# Side-chain changes in a minibinder against a Bacteroides DUF4286 protein

The surface covered by the binder comprised the face and edge of a β-sheet, with an adjoining helix and nearby loops, on a DUF4286 family protein from Bacteroides sp. The 72-residue binder paired its second strand with the sheet's edge and laid its third helix across the face. All structures and binding effects described here were computed rather than measured and, however plausible, remain predictions.

Target sequence: MMTIFNTTFFFAEAIAEKLRAELRTHWLKASTSLGVLPPLVLRMDAEEGVCRLAIQTYLQSPVEAERFEQEIASVLISYLTSMFGPEQFTAFSTIMEETEL

Starting binder: MRRRRRLYEGGFIYIAASDERSERYVERVVERIIELAERGDDEGLEALIRRLKEEGNAYYFLFFALYLFLRQ

Backbone model:
Amino acid sequence: MMTIFNTTFFFAEAIAEKLRAELRTHWLKASTSLGVLPPLVLRMDAEEGVCRLAIQTYLQSPVEAERFEQEIASVLISYLTSMFGPEQFTAFSTIMEETEL
Amino acid sequence: MRRRRRLYEGGFIYIAASDERSERYVERVVERIIELAERGDDEGLEALIRRLKEEGNAYYFLFFALYLFLRQ
């Protein structure tokens, strides 16, 4: 049973290239190193000039997801928010668990 | 300056507000957005987001992003 740490990034087009590079360098590195599967990177259509990207990290348990949130996600989001400013960047995270219908 | 907030079990918002008074304001609006979304009050939610945009709210980017996040 896997746990998914999903983070959706919202950003202005103006910062898209640099943000993608930062996510590749820091976020994907952590997700790949700590995840039990390769992370999934998803693009969603922009809305009213707000670009959207999600990264899903696959972890063994909710405990590992909470640790990832505390040690990786919150730290990196703080760094990115300082770099780009809150008027051009924000992110929200969700911990989800694999289940059956 | 930057606050990490637990939305609900399993959810996190990362708030960047300039001072404590602004932070409380942002938190109240965030809570209202979540409440409307959880109630399924789509019309109320859309109206709130529209009002925030029209007034030139300084935190509109965050509120609109949250709206999009809850909708997906």

Each variant was made from the incumbent, the best design up to that point, and compared with it.

## 1. Positions 4 and 65

Changing binder arginine 4 to lysine and alanine 65 to asparagine gave the predicted advantage to the incumbent. In a binder loop, Lys4 lost arginine's salt bridge to target Glu69. In the third helix, Ala65 had touched target Phe10 and Phe92, whereas Asn65 retained only Phe10. Either change could have been responsible.

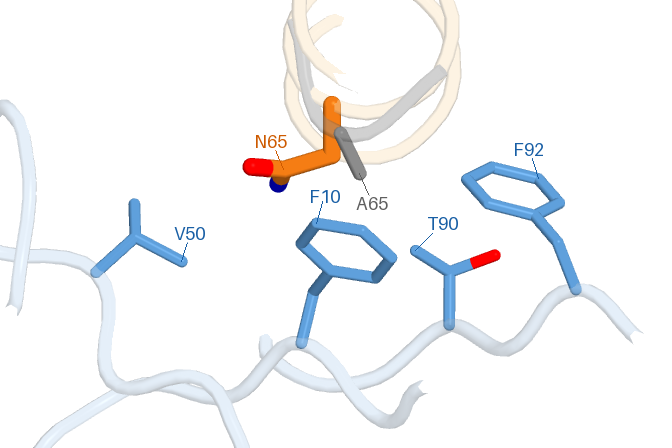
Alanine 65 to asparagine, with the old side chain in gray, the new one in orange and target Phe10, Val50, Thr90 and Phe92 in blue. Each close-up shows one of several predicted models, with close polar atoms joined by dashes; the description keeps to bonds found in a majority of the models.

## 2. Positions 68 and 69

What leucine 68 to lysine and phenylalanine 69 to arginine produced was much weaker predicted binding. Both binder helix residues had rested against target Phe10, and both replacements lost it. Lys68 formed a salt bridge with target Glu47 and Arg69 a hydrogen bond with target Thr94, but these apparently could not compensate for the lost hydrophobic contact.

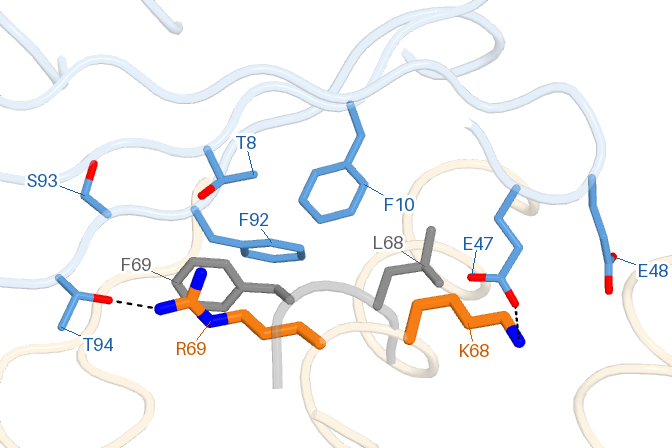
Leucine 68 to lysine and phenylalanine 69 to arginine, with target residues including Phe10, Glu47, Phe92 and Thr94.

## 3. Position 61

The phenylalanine 61 to asparagine variant lost predicted affinity. From the binder's third helix, the ring had contacted target Phe10, Phe11, Val50 and the stretch from Glu87 to Thr90. Asparagine reached only Glu87, hydrogen bonding to its backbone, and probably left much of this pocket unfilled.

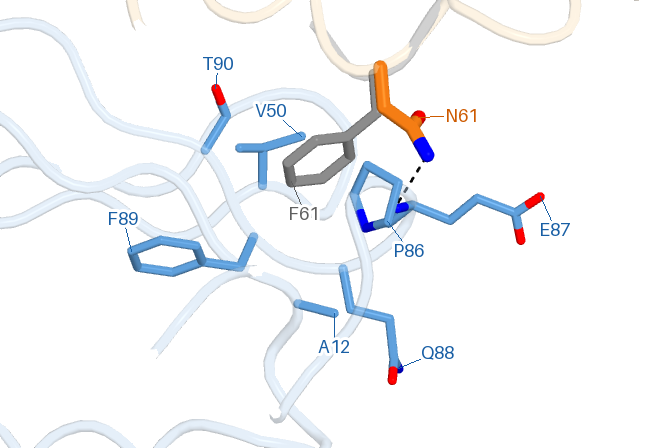
Phenylalanine 61 to asparagine, with target Val50 and Pro86 through Thr90.

## 4. Position 65

The alanine 65 to asparagine variant was expected to bind far less tightly than the incumbent. Contact with target Phe92 again disappeared, and binder Leu62 and Phe64 lost target Thr90 and Val50, respectively. A larger, polar group may have unsettled the helix on this aromatic surface. The contacts did not explain why the penalty exceeded that in variant 1.

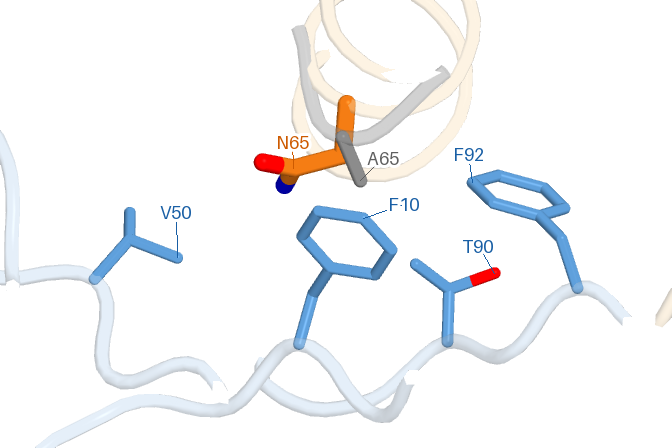
Alanine 65 to asparagine, with target Phe10, Val50, Thr90 and Phe92.

## 5. Position 10

In this binder, glycine 10 to alanine left predicted binding essentially unaltered. The loop residue lost its backbone hydrogen bond to target Ile95, while binder Phe69 gained contact with target Thr94. That bond, at the end of the strand pairing, therefore seemed dispensable.

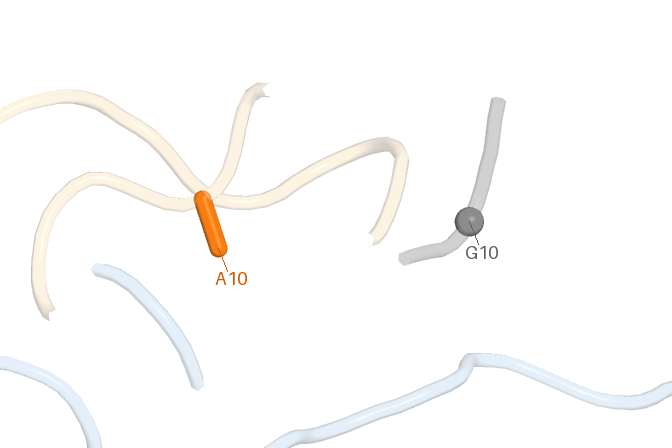
Glycine 10 to alanine, with the old binder overlaid on the new pose and no target residue near enough to draw.

## 6. Positions 12 and 64

The variant combining phenylalanine 12 to leucine and phenylalanine 64 to tyrosine was predicted to bind less strongly. In the binder's second strand, Leu12 kept target Glu69 and Ser93 but lost Ile95. In its third helix, Tyr64 kept target Glu48 and Val50 but lost Glu47. The two effects could not be separated.

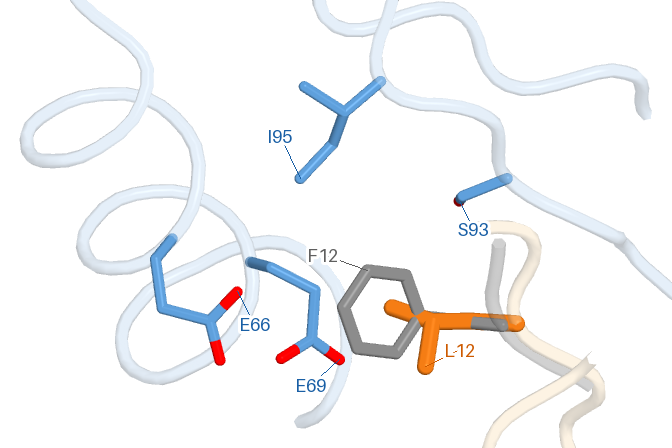
Phenylalanine 12 to leucine, with target Glu66, Glu69, Ser93 and Ile95.

## 7. Position 12

Phenylalanine 12 to valine, set against the incumbent, was a predicted tie. Binder Val12 gave up side-chain contact with target Ser93 and Ile95, but still touched Glu69 and kept the backbone hydrogen bond to Ser93. Valine is nonpolar and favors β-strands, which may have offset its shorter reach.

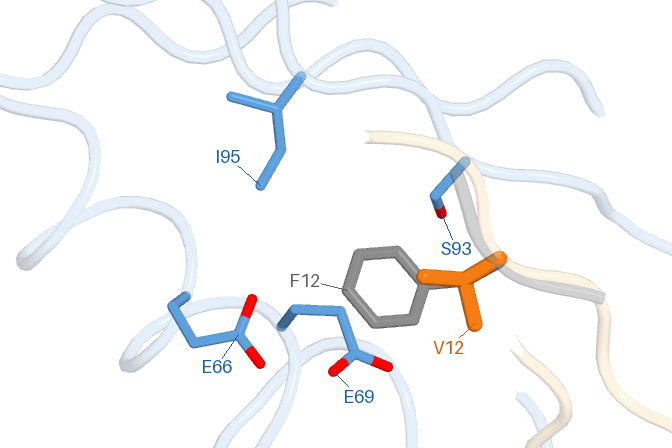
Phenylalanine 12 to valine, with target Glu66, Glu69, Ser93 and Ile95.

## 8. Position 65

Alanine 65 to isoleucine produced much weaker modelled binding. Binder Ile65 kept target Phe10 and Phe92 and added Val50 and Thr90, yet binder Phe64 and Leu62 lost those same two partners. Since polar and nonpolar replacements both fared badly, size was the likely problem: a larger group appeared to crowd out its neighbors.

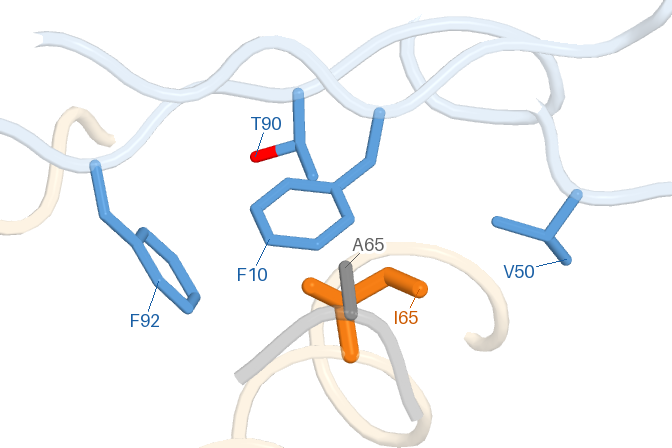
Alanine 65 to isoleucine, with target Phe10, Val50, Thr90 and Phe92.

## 9. Position 12

The phenylalanine 12 to lysine variant lost computed affinity. Binder Lys12 formed a salt bridge with target Glu66, but binder Arg6 lost its own bridge to that residue, so the charge pairing merely moved. Side-chain contact with target Ser93 and Ile95 also disappeared. Valine had tolerated that loss, suggesting that lysine's charge or flexibility suited the site poorly.

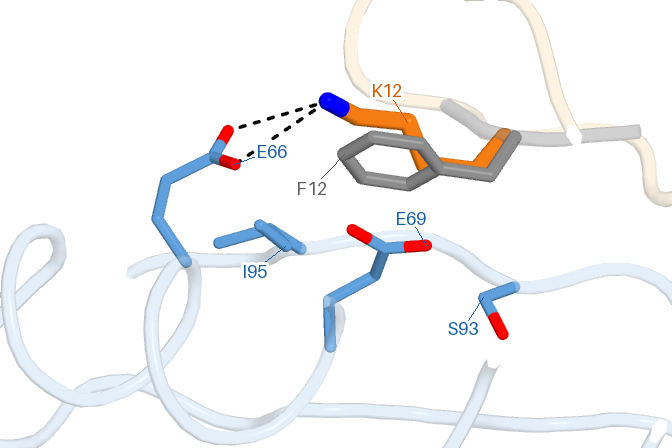
Phenylalanine 12 to lysine, with target Glu66, Glu69, Ser93 and Ile95.

## 10. Position 66

The leucine 66 to isoleucine variant was expected to bind less tightly than the incumbent. Both side chains met target Phe92 from the binder's third helix, so the contacts offered no explanation. Isoleucine branches closer to the backbone and may have fitted this helical site less well.

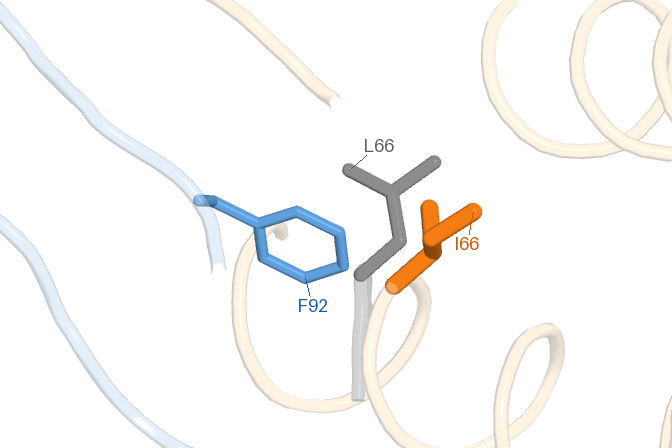
Leucine 66 to isoleucine, with target Phe92.

## 11. Positions 65 and 66

In this binder, alanine 65 to phenylalanine with leucine 66 to serine greatly reduced predicted binding. Both original residues had touched target Phe92, but the variant could not be placed reliably, so its contacts were unknown. Crowding at position 65 and loss of nonpolar surface at 66 were both plausible causes.

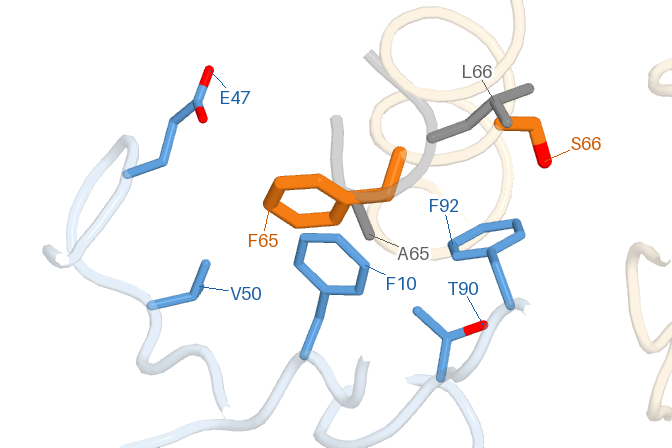
Alanine 65 to phenylalanine and leucine 66 to serine, with target Phe10, Glu47, Val50, Thr90 and Phe92.

## 12. Position 11

The glycine 11 to arginine variant was predicted to bind more strongly and became the incumbent. In the binder's second strand, glycine had grazed target Ser93, and arginine only brushed Ser93 and Thr94. Elsewhere, binder Tyr14 gained target Phe92, binder Arg5 replaced Arg4 in bridging to target Glu69, and binder Arg6 lost its bridge to target Glu66. With so little direct contact, the benefit may have come from steadying the strand by removing a flexible glycine.

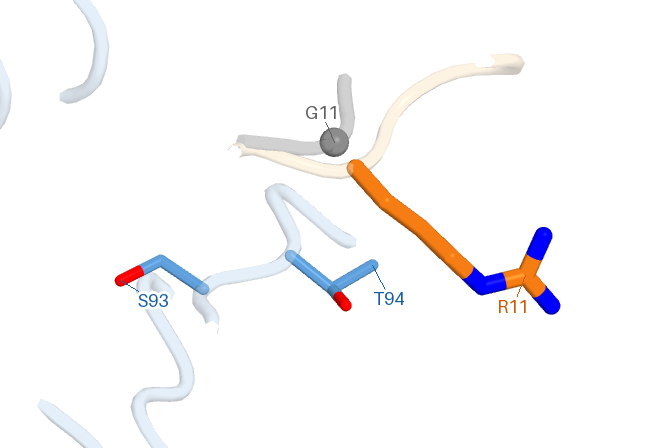
Glycine 11 to arginine, with target Ser93 and Thr94.

## 13. Position 12

Phenylalanine 12 to serine left the predicted advantage with the incumbent. Binder Ser12 kept the backbone hydrogen bond to target Ser93 but lost side-chain contact with Glu69, Ser93 and Ile95. Together with the valine and lysine results, this suggested a preference for a nonpolar side chain.

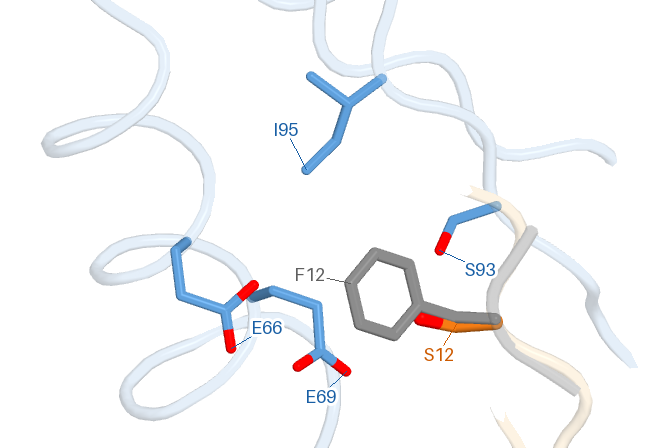
Phenylalanine 12 to serine, with target Glu66, Glu69, Ser93 and Ile95.

## 14. Positions 5 and 72

What arginine 5 to threonine and glutamine 72 to glutamate produced was tighter predicted binding, and both were carried forward. In the binder's first strand, Thr5 gave up the salt bridge to target Glu69 and only skimmed Glu69 and Ser74. At the binder's C-terminus, Glu72 kept the hydrogen bond to target Thr8 and settled against Thr8 and Met44. Its charge may also have suited nearby target Arg52, but neither change could be credited alone.

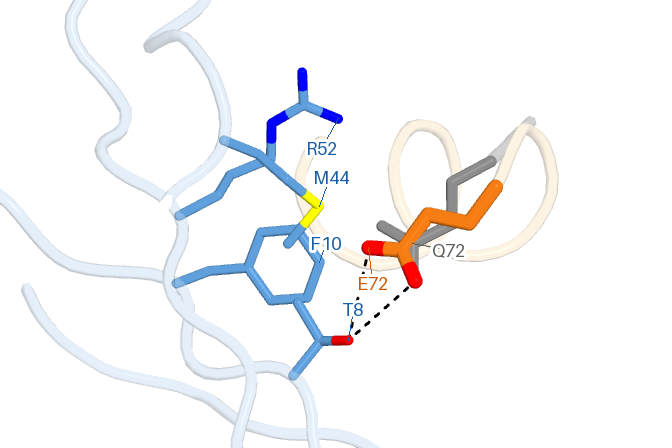
Glutamine 72 to glutamate, with target Thr8, Phe10, Met44 and Arg52.

## 15. Position 65

The alanine 65 to asparagine variant of the new incumbent lost a great deal of predicted affinity. Binder Asn65 exchanged target Phe92 for Thr90, which binder Leu62 lost, again consistent with crowding. A new salt bridge between binder Glu72 and target Arg52 was evidently not enough to compensate.

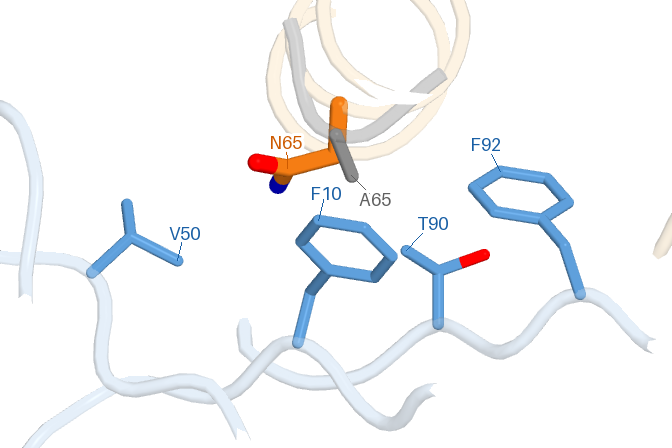
Alanine 65 to asparagine, with target Phe10, Val50, Thr90 and Phe92.

## 16. Positions 12 and 58

The variant with phenylalanine 12 to serine and alanine 58 to proline was expected to bind less tightly than the incumbent. Binder loop position 58 had no persistent target contact before or after. Binder Ser12 kept target Glu69 and its backbone bond but lost Ile95, while binder Tyr14 lost target Ala91 and Ser93. Given variant 13, serine was the likelier cause.

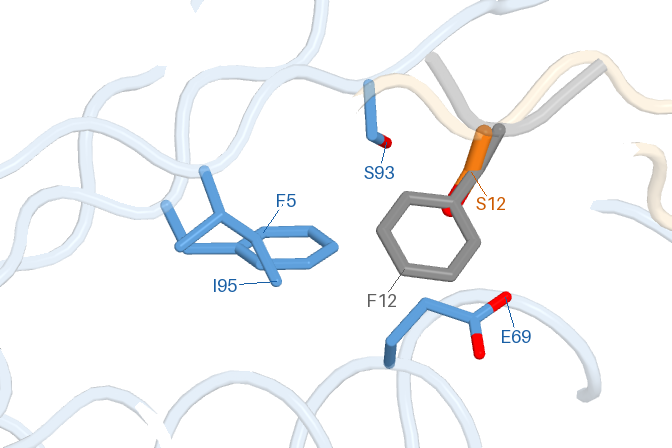
Phenylalanine 12 to serine, with target Phe5, Glu69, Ser93 and Ile95.

## 17. Position 66

In this binder, leucine 66 to tyrosine reduced computed binding. Tyrosine still met target Phe92, but binder Leu62 lost target Thr90 and Phe92, and binder Arg11 lost target Thr94. As with isoleucine, touching Phe92 was not sufficient, which suggested that leucine's particular shape mattered.

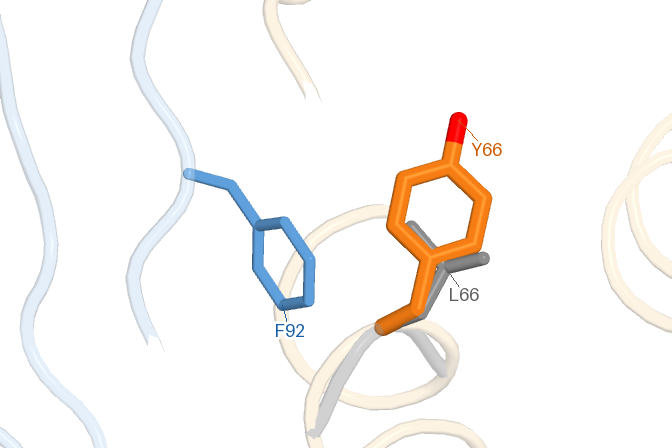
Leucine 66 to tyrosine, with target Phe92.

## 18. Position 12

The phenylalanine 12 to serine variant, this time without the proline, was predicted to bind less strongly. Binder Ser12 retained only its backbone bond to target Ser93, and binder Tyr14 lost target Ala91, Phe92 and its hydrogen bond to Ser93. Binder Gly10 regained its backbone bond to target Ile95, apparently too little to replace the nonpolar side chain.

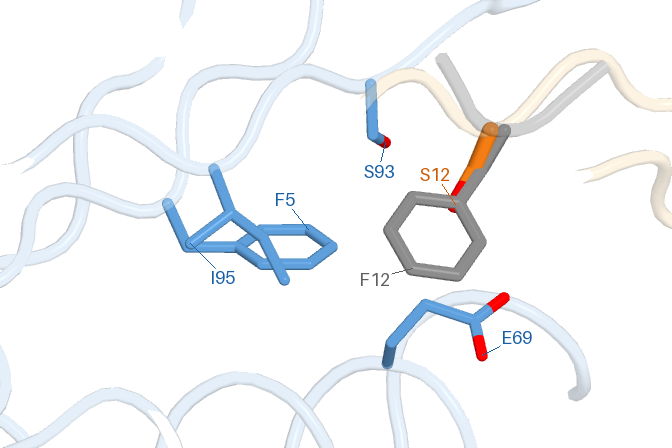
Phenylalanine 12 to serine, with target Phe5, Glu69, Ser93 and Ile95.

## 19. Position 16

Alanine 16 to proline gave the predicted advantage to the variant, which was retained. In the loop after the binder's second strand, alanine had only grazed target Thr81 and Pro86, whereas proline sat against Pro86. Binder Tyr14 traded a hydrogen bond to target Glu69 for one to Ser78, and binder Arg3 bridged to target Glu69. The proline ring probably added nonpolar contact while stiffening the loop.

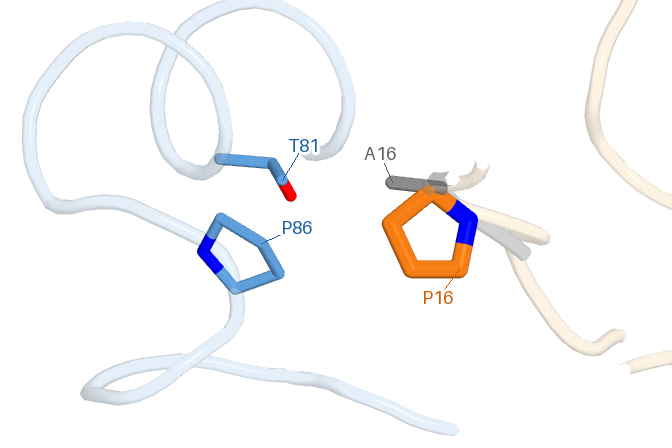
Alanine 16 to proline, with target Thr81 and Pro86.

## The final design

The best design overall was variant 19, which carried arginine 5 to threonine, glycine 11 to arginine, alanine 16 to proline and glutamine 72 to glutamate. It was predicted to bind far better than the starting binder, with a confidently modelled interface.

Final binder: MRRRTRLYEGRFIYIPASDERSERYVERVVERIIELAERGDDEGLEALIRRLKEEGNAYYFLFFALYLFLRE

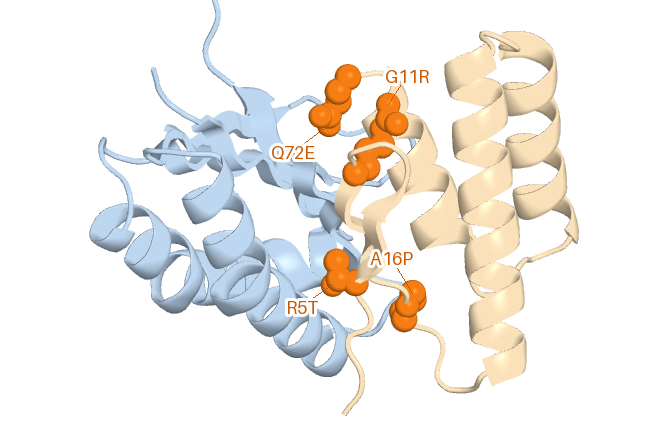
The final complex, with the target in pale blue, the binder in pale orange and side chains differing from the start as orange spheres.

## What the predictions favored

The interface centered on target Phe10 and Phe92, covered by nonpolar residues of the binder's third helix. The predictions favored a large ring at binder position 61, a small alanine at 65 and leucine at 66. Binder Leu68 and Phe69, tested only as a pair, were better left hydrophobic.

Along the sheet's edge, the predictions favored backbone pairing with target Ser93, phenylalanine or valine at binder position 12, and arginine over glycine at 11. At the margins they favored binder Pro16 against target Pro86 and, jointly, binder Thr5 and Glu72.

The changes to avoid were added bulk at binder position 65, reshaping of Leu66, and polar or charged side chains at 12, 61 or the 68–69 pair. In these models, new salt bridges and hydrogen bonds did not make up for the loss of well-fitted nonpolar contact.